Biochemist: How does our starting minibinder sit on its target, an Hsp20/alpha crystallin family protein from Histomonas meleagridis?

Target: MLSCFNTQRRGFFRTKYCPLADVFKTNKGYEIQIEFPGVKKDDIIIDVEEKILNITAIKNYKQSDSAKPIHNEIKYGTVTRKFRLPSNIETEAIEASLADGVLTLSIPTKEKPKTEIKIL

Starting design: GIHNIEGIEVEVEERGGNLYMLFRTPKGEMLAIVDEDDEMLYDATNATEEEQEQPERIMREIARIYRERRNQ

In silico complex, binder last:
């Protein structure tokens, strides 16, 4: 399965692989969901450098006891996604969780200060 | 709607003031969001810093177009 196709068509086209991702705007900021089927939490590295969110995962080949492959479509190895973040996010409040092969990143925006004026 | 700016095709959907964009570039597809305050989040997986200037310019132009349509 390849979701990061450029505009290539069948025939002599070349394909490249990257994990599927969805990005959402939420009430609190942004949410990113990235498909990492078969990837363990300990094999994912997430960091932010100068507004670039970097997600690197290693999908390790599972050893087979006695099976000999006839057809292989699953991709293994190191995969990366990167996102340019907006300037109004709270970087230190970014949270990540992995469940059912989906990495979910919660990226809150900074709250705007406000002053409430009381009526005396 | 579908826009072609600087030779790049961009598919745009507006949801509640947020613009969801899918760029179809020679390097592949790039997802982006421009919010109501014109803050940008986008997929930078296959772009150098220099290559990010063009997408940001295009996002600003598309945002300008959509903001002007709302003011009519």
């Amino acid at each position: 399965m390849l979701s990061c196709f450029n505009t290539q068509r069948r025939g002599f086209f070349r394909t490249k692989y990257c994990p599927l991702a969805d990005v959402f705007k939420t009430n609190k900021g942004y949410e990113i969901q990235i498909e990492f089927p078969g990837v363990k939490k300990d094999d994912i590295i997430i960091d932010v450098e100068e507004k670039i969110l970097n997600i690197t995962a290693i999908k390790n080949y599972k050893q087979s006891d006695s099976a000999k492959p006839i057809h292989n479509e699953i991709k293994y190895g190191t995969v990366t996604r990167k996102f340019r973040l907006p300037s109004n996010i709270e970087t230190e409040a970014i949270e990540a969780s992995l469940a059912d092969g989906v990495l979910t990143l919660s990226i809150p925006t900074k709250e705007k200060p406000k002053t409430e004026i009381k009526i005396l | 709607g579908i826009h072609n700016i600087e030779g790049i095709e961009v598919e745009v959907e507006e949801r509640g003031g947020n613009l969801y964009m899918l760029f179809r570039t020679p390097k592949g597809e790039m997802l982006a969001i421009v919010d109501e305050d014109d803050e940008m989040l986008y997929d930078a997986t296959n772009a150098t810093e220099e290559e990010q200037e063009q997408p940001e310019r295009i996002m600003r132009e598309i945002a300008r177009i959509y903001r002007e349509r709302r003011n009519q």

Structural biologist: Binder Y42, A44 and T45 pair backbone to backbone with the target strand carrying K82 and R84. Binder I33 and L41 cover a nonpolar patch around target V23, while binder D37 and D43 form salt bridges with target K112 and R81, respectively. Every structure here, and every gain, loss or tie, is computed rather than measured.

Biochemist: The first trial is L31I, in binder strand 4. What happens?

Structural biologist: It ranks higher and becomes the working design. Neither side chain touches the target consistently, and although the binder shifts position, the contacts don't explain the gain.

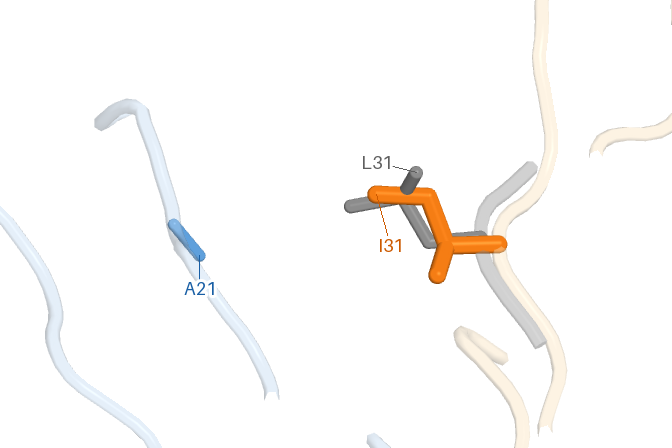
L31I near target A21, with the old side chain gray, the new one orange and the target blue. Throughout, dashed lines are the polar contacts of just the one model drawn; the description keeps to bonds found in a majority of the models.

Biochemist: What about E29L in strand 4, with Q54R in helix 1?

Structural biologist: Predicted affinity holds steady, so neither is kept. Binder position 29 trades a glancing contact with target M1 for packing against target L2, while position 54 has no lasting contact either way.

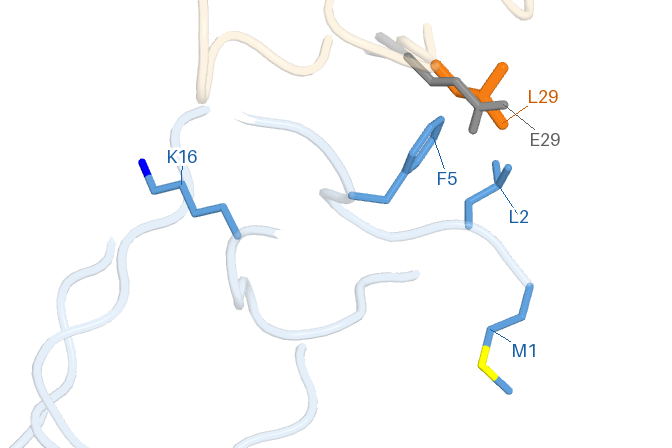
E29L with target M1, L2, F5 and K16.

Biochemist: And E39G, in strand 5?

Structural biologist: It ranks about the same and is set aside. Glycine gives up hydrogen bonds to target S87 and most of the packing along that loop. New contacts may compensate, including binder D35 against target K25 and Y30.

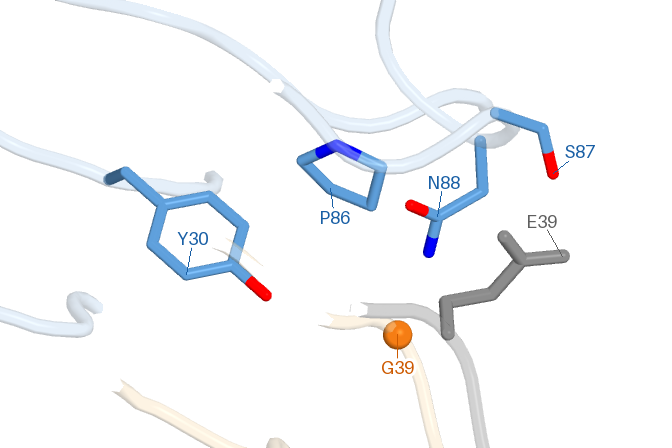
E39G with target Y30, P86, S87 and N88.

Biochemist: How does the loop edit G28N fare with Q52M in the helix?

Structural biologist: They make no appreciable difference and aren't kept. Binder N28 grazes target N6, and M52 replaces a hydrogen bond to target R84 with packing against target I52.

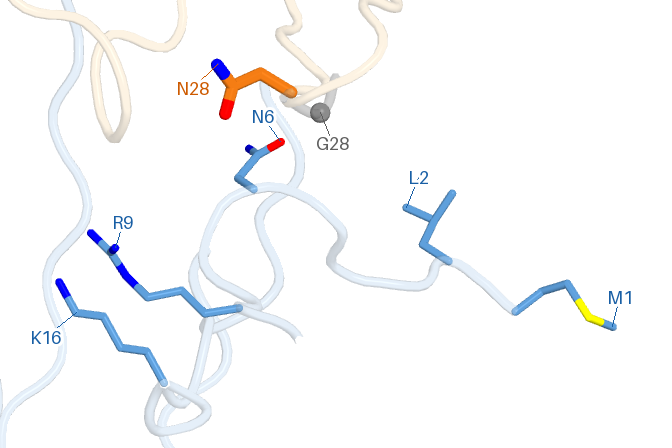
G28N with target M1, L2, N6, R9 and K16.

Biochemist: What does M30Q do in strand 4?

Structural biologist: It is predicted to weaken binding, so methionine stays. Neither residue holds a target contact, but the binder moves. Perhaps polar glutamine disturbs the binder's own packing.

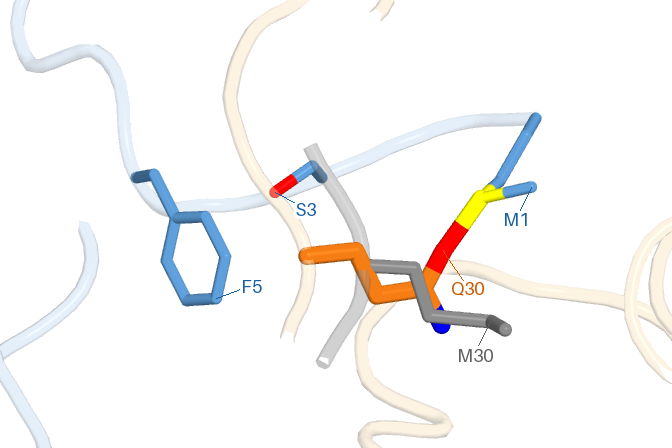
M30Q with target M1, S3 and F5.

Biochemist: And Y42Q with D43I, both in strand 5?

Structural biologist: Predicted affinity falls sharply, and both are dropped. Binder Y42 pairs with and lies against target R84, while D43 forms a salt bridge to target R81 and rests on target F83. With both replaced, the binder can't be placed reliably. Isoleucine cannot form that bridge, but either edit could be responsible.

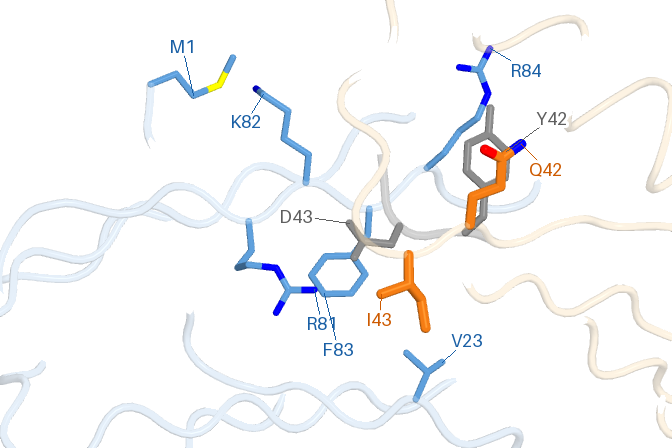
Y42Q and D43I with target R81, K82, F83 and R84.

Biochemist: What about E56G, in the helix?

Structural biologist: It ranks lower and is discarded. A faint contact with target R84 disappears, as does binder D35's hydrogen bond to target N88. Glycine's flexibility may destabilize the helix.

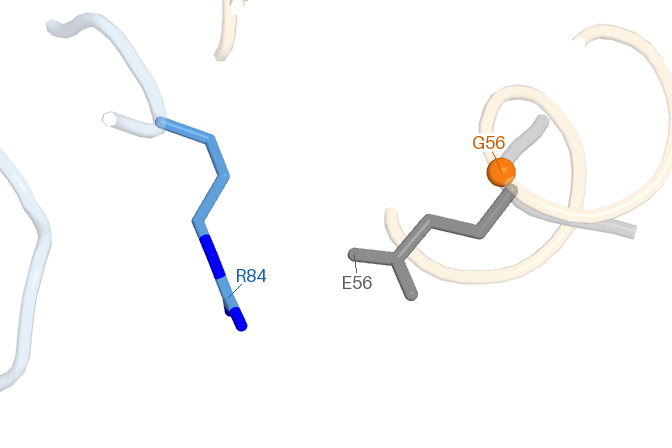
E56G with target R84.

Biochemist: How about L41F in strand 5, with Q52V in the helix?

Structural biologist: That design is predicted to bind more weakly and isn't kept. Binder L41 touches target Y30 and P86; phenylalanine adds target V23, I32, F83 and L85, and the binder shifts. Valine loses the hydrogen bond to target R84. The ring may be too bulky, or valine may suit the helix poorly.

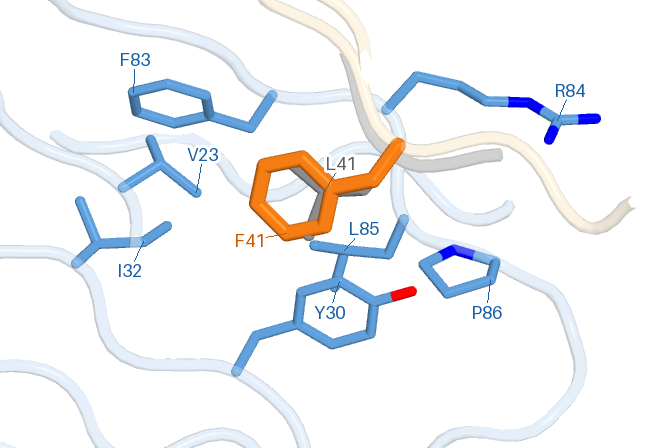
L41F with target V23, Y30, I32, F83, L85 and P86.

Biochemist: And M40R, in strand 5?

Structural biologist: The ranking is essentially unchanged, so methionine stays. Both side chains only skim target R84, L85 and P86, which may explain the tolerance.

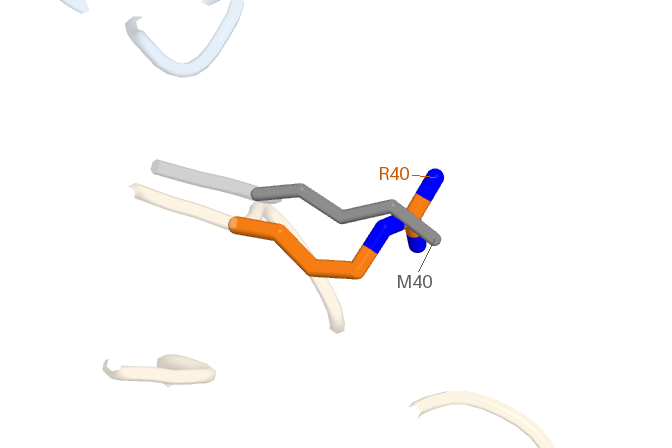
M40R, with no target residue near enough to draw.

Biochemist: Back in the helix, what does E56Q do?

Structural biologist: Predicted affinity stays level, and the edit isn't kept. Glutamine also loses the faint contact with target R84, suggesting that glycine's penalty comes from the helix rather than that contact.

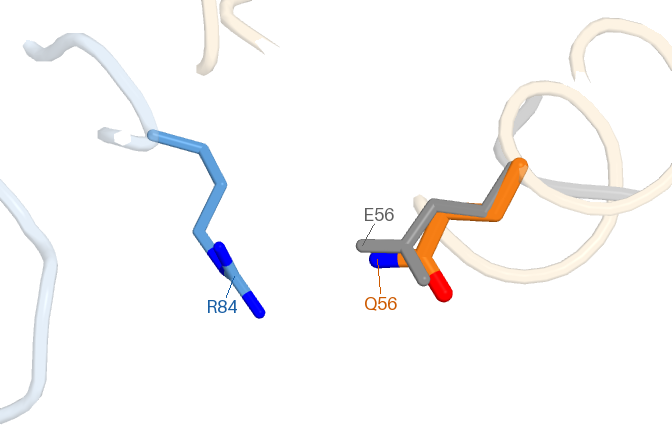
E56Q with target R84.

Biochemist: What about E29P in strand 4, with A44R in the loop after strand 5?

Structural biologist: They roughly tie with the working design, which stands. Proline leans on target F5 instead of grazing target M1. Arginine retains alanine's contacts with target K82 and F83 and adds target I52 and R84, though its charge may be unwelcome among those basic residues.

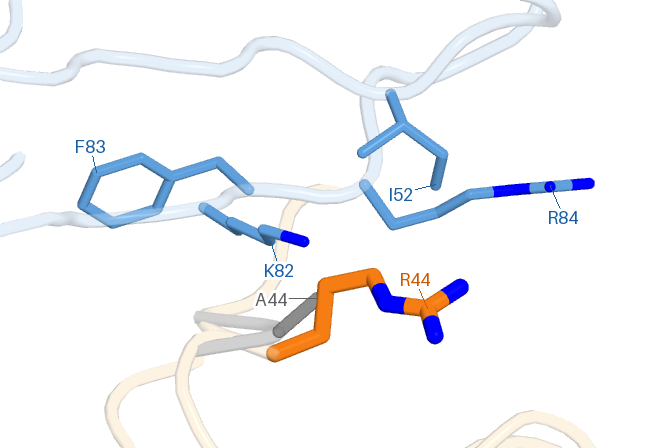
A44R with target I52, K82, F83 and R84.

Biochemist: And D35W, in strand 4?

Structural biologist: It ranks far lower and is dropped. Tryptophan exchanges a hydrogen bond to target N88 for packing against target K25 and Y30. The binder shifts, its D43 leaves target F83, and its T45 loses a hydrogen bond to target R81. The large ring probably pushes the interface out of alignment.

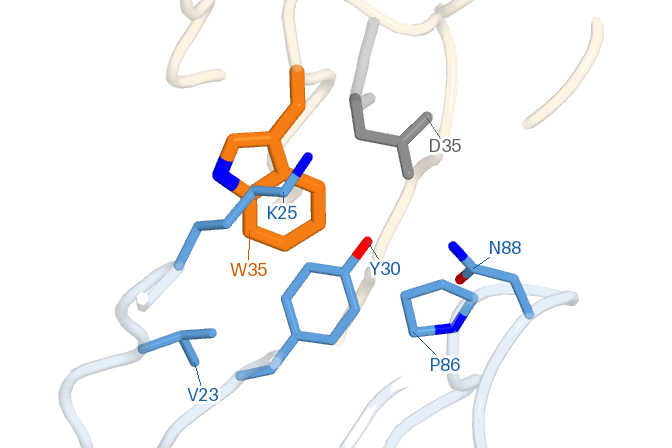
D35W with target V23, K25, Y30, P86 and N88.

Biochemist: How does the loop edit T45W fare?

Structural biologist: Predicted affinity falls, so threonine stays. Threonine hydrogen-bonds to target R81 and the backbone of target K82, whereas tryptophan merely lies against target T80 and R81. Bulk seems a poor substitute for those bonds.

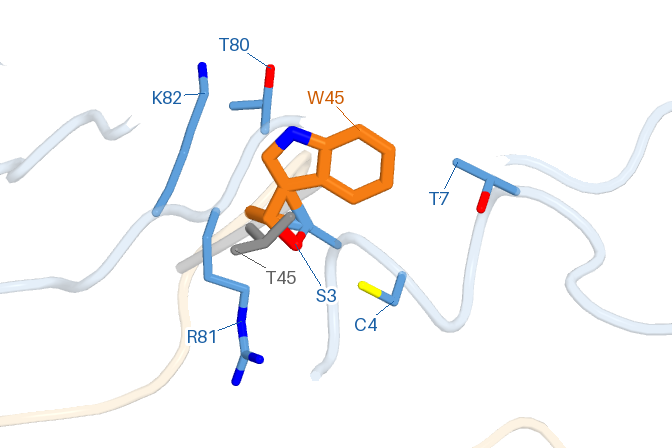
T45W with target T80, R81 and K82.

Biochemist: What about Q52L alone, in the helix?

Structural biologist: It ranks about level and isn't adopted. The binder shifts and loses the glutamine's hydrogen bond to target R84, so that bond looks dispensable. This casts suspicion on L41F in the earlier pair, without clearing valine.

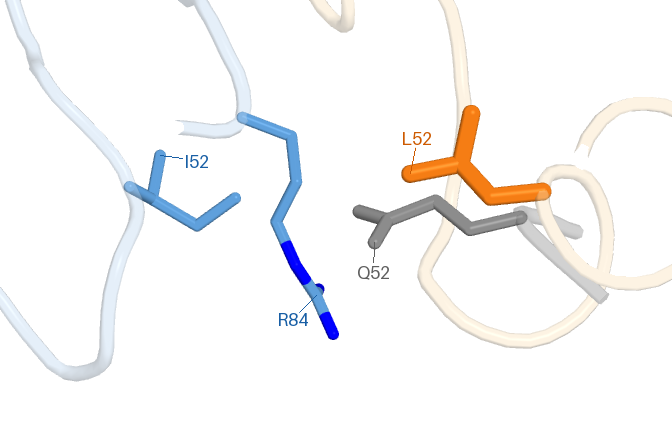
Q52L with target I52 and R84.

Biochemist: And A44V, in the loop after strand 5?

Structural biologist: It is predicted to strengthen binding and joins L31I in the working design. Valine keeps the backbone bond to target K82 and the packing against target K82 and F83, and also reaches target I52. As the binder resettles, its Y20 bonds to target K25's backbone and its I33 meets target F24. Arginine reaches target I52 too, without a gain in its paired trial, so being compact and nonpolar may matter.

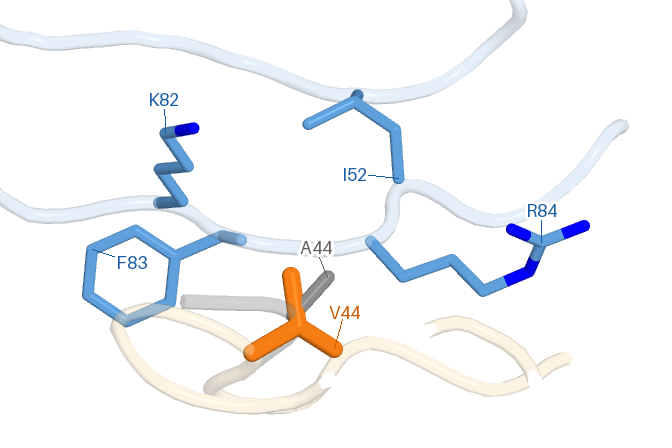
A44V with target I52, K82, F83 and R84.

Biochemist: What does N46Q do in that loop?

Structural biologist: Predicted binding hardly changes, and asparagine stays. Packing and a hydrogen bond at target C4 give way to packing against target K16, apparently an even trade.

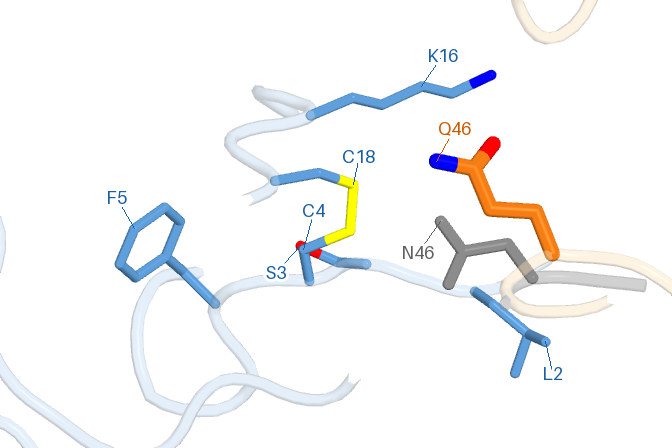
N46Q with target C4, F5, K16 and C18.

Biochemist: And K27Y, in the loop before strand 4?

Structural biologist: It ranks much the same and is left out. The binder moves, and a backbone hydrogen bond to target S3 is replaced by a light touch on target L2.

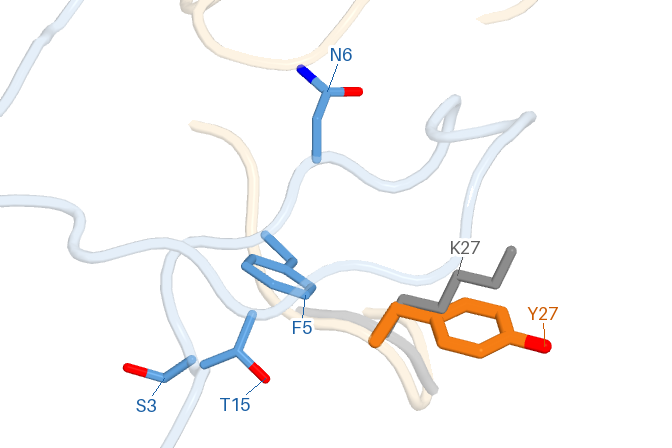
K27Y with target S3, F5, N6 and T15.

Biochemist: How about K27F there, with E39R in strand 5?

Structural biologist: Predicted affinity is about even, so neither is kept. Phenylalanine behaves like tyrosine, and the binder again shifts. Arginine still rests on target P86 and N88, but loses the hydrogen bonds to target S87 and brings positive charge near target K112. The contacts don't explain why this is tolerated.

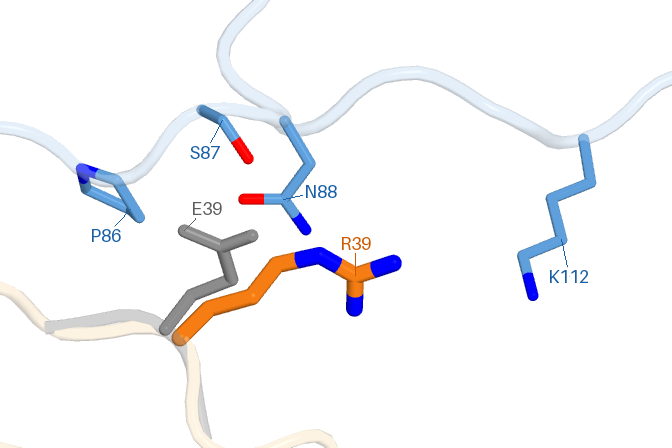
E39R with target P86, S87, N88 and K112.

Biochemist: What about E29K in strand 4, with P55F in the helix?

Structural biologist: That design is predicted to bind more tightly, and both edits are kept. Binder position 29 goes from packing against target F5 to brushing target L2 through F5, position 55 loses its contact with target L2, and binder K27 now rests on target F5. Removing proline might steady the helix, but the contacts offer no clear reason, and neither edit can take the credit alone.

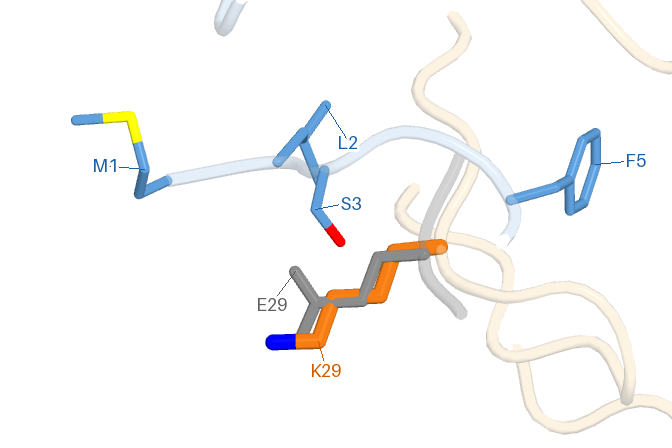
E29K with target M1, L2, S3 and F5.

Biochemist: Which design comes out best overall?

Structural biologist: The one carrying E29K, L31I, A44V and P55F. It ranks far higher than the start, and its interface is predicted with confidence. Binder I31 now touches target V23, and binder K27, M30 and N46 gather around target F5.

Final design: GIHNIEGIEVEVEERGGNLYMLFRTPKGKMIAIVDEDDEMLYDVTNATEEEQEQFERIMREIARIYRERRNQ

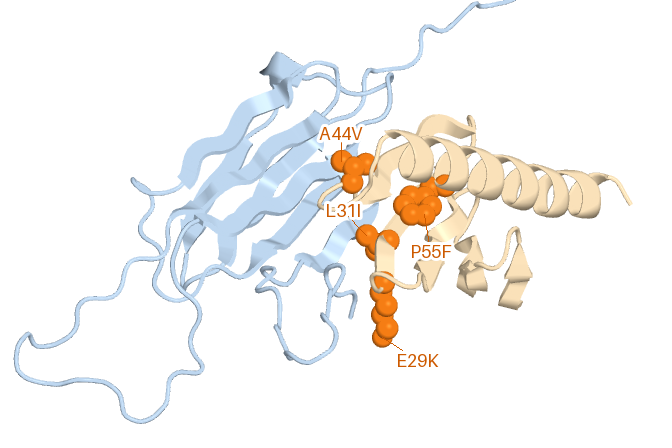
The final complex, with the target pale blue, the binder pale orange and side chains that differ from the start as orange spheres.

Biochemist: So what does this target want from a binder?

Structural biologist: The predictions favor backbone pairing with target K82 and R84, carried by binder positions 42 to 45. That means keeping tyrosine at 42 together with an acid at 43 facing target R81, a compact nonpolar residue at 44 against target I52 and F83, and a small hydrogen-bonding residue at 45. They also favor medium aliphatic side chains at binder 31, 33 and 41, over target V23, Y30 and P86, and a small polar one at binder 35. Methionine suits binder 30, and lysine at 29 is favored together with phenylalanine at 55.

Binder positions 27, 39, 40 and 46 tolerate the replacements tried. The predictions argue against tryptophan at binder 35 or 45, glycine at 56 in the helix, and possibly an aromatic ring at 41: extra packing seems not to pay when it disrupts the bonds along the target's strand.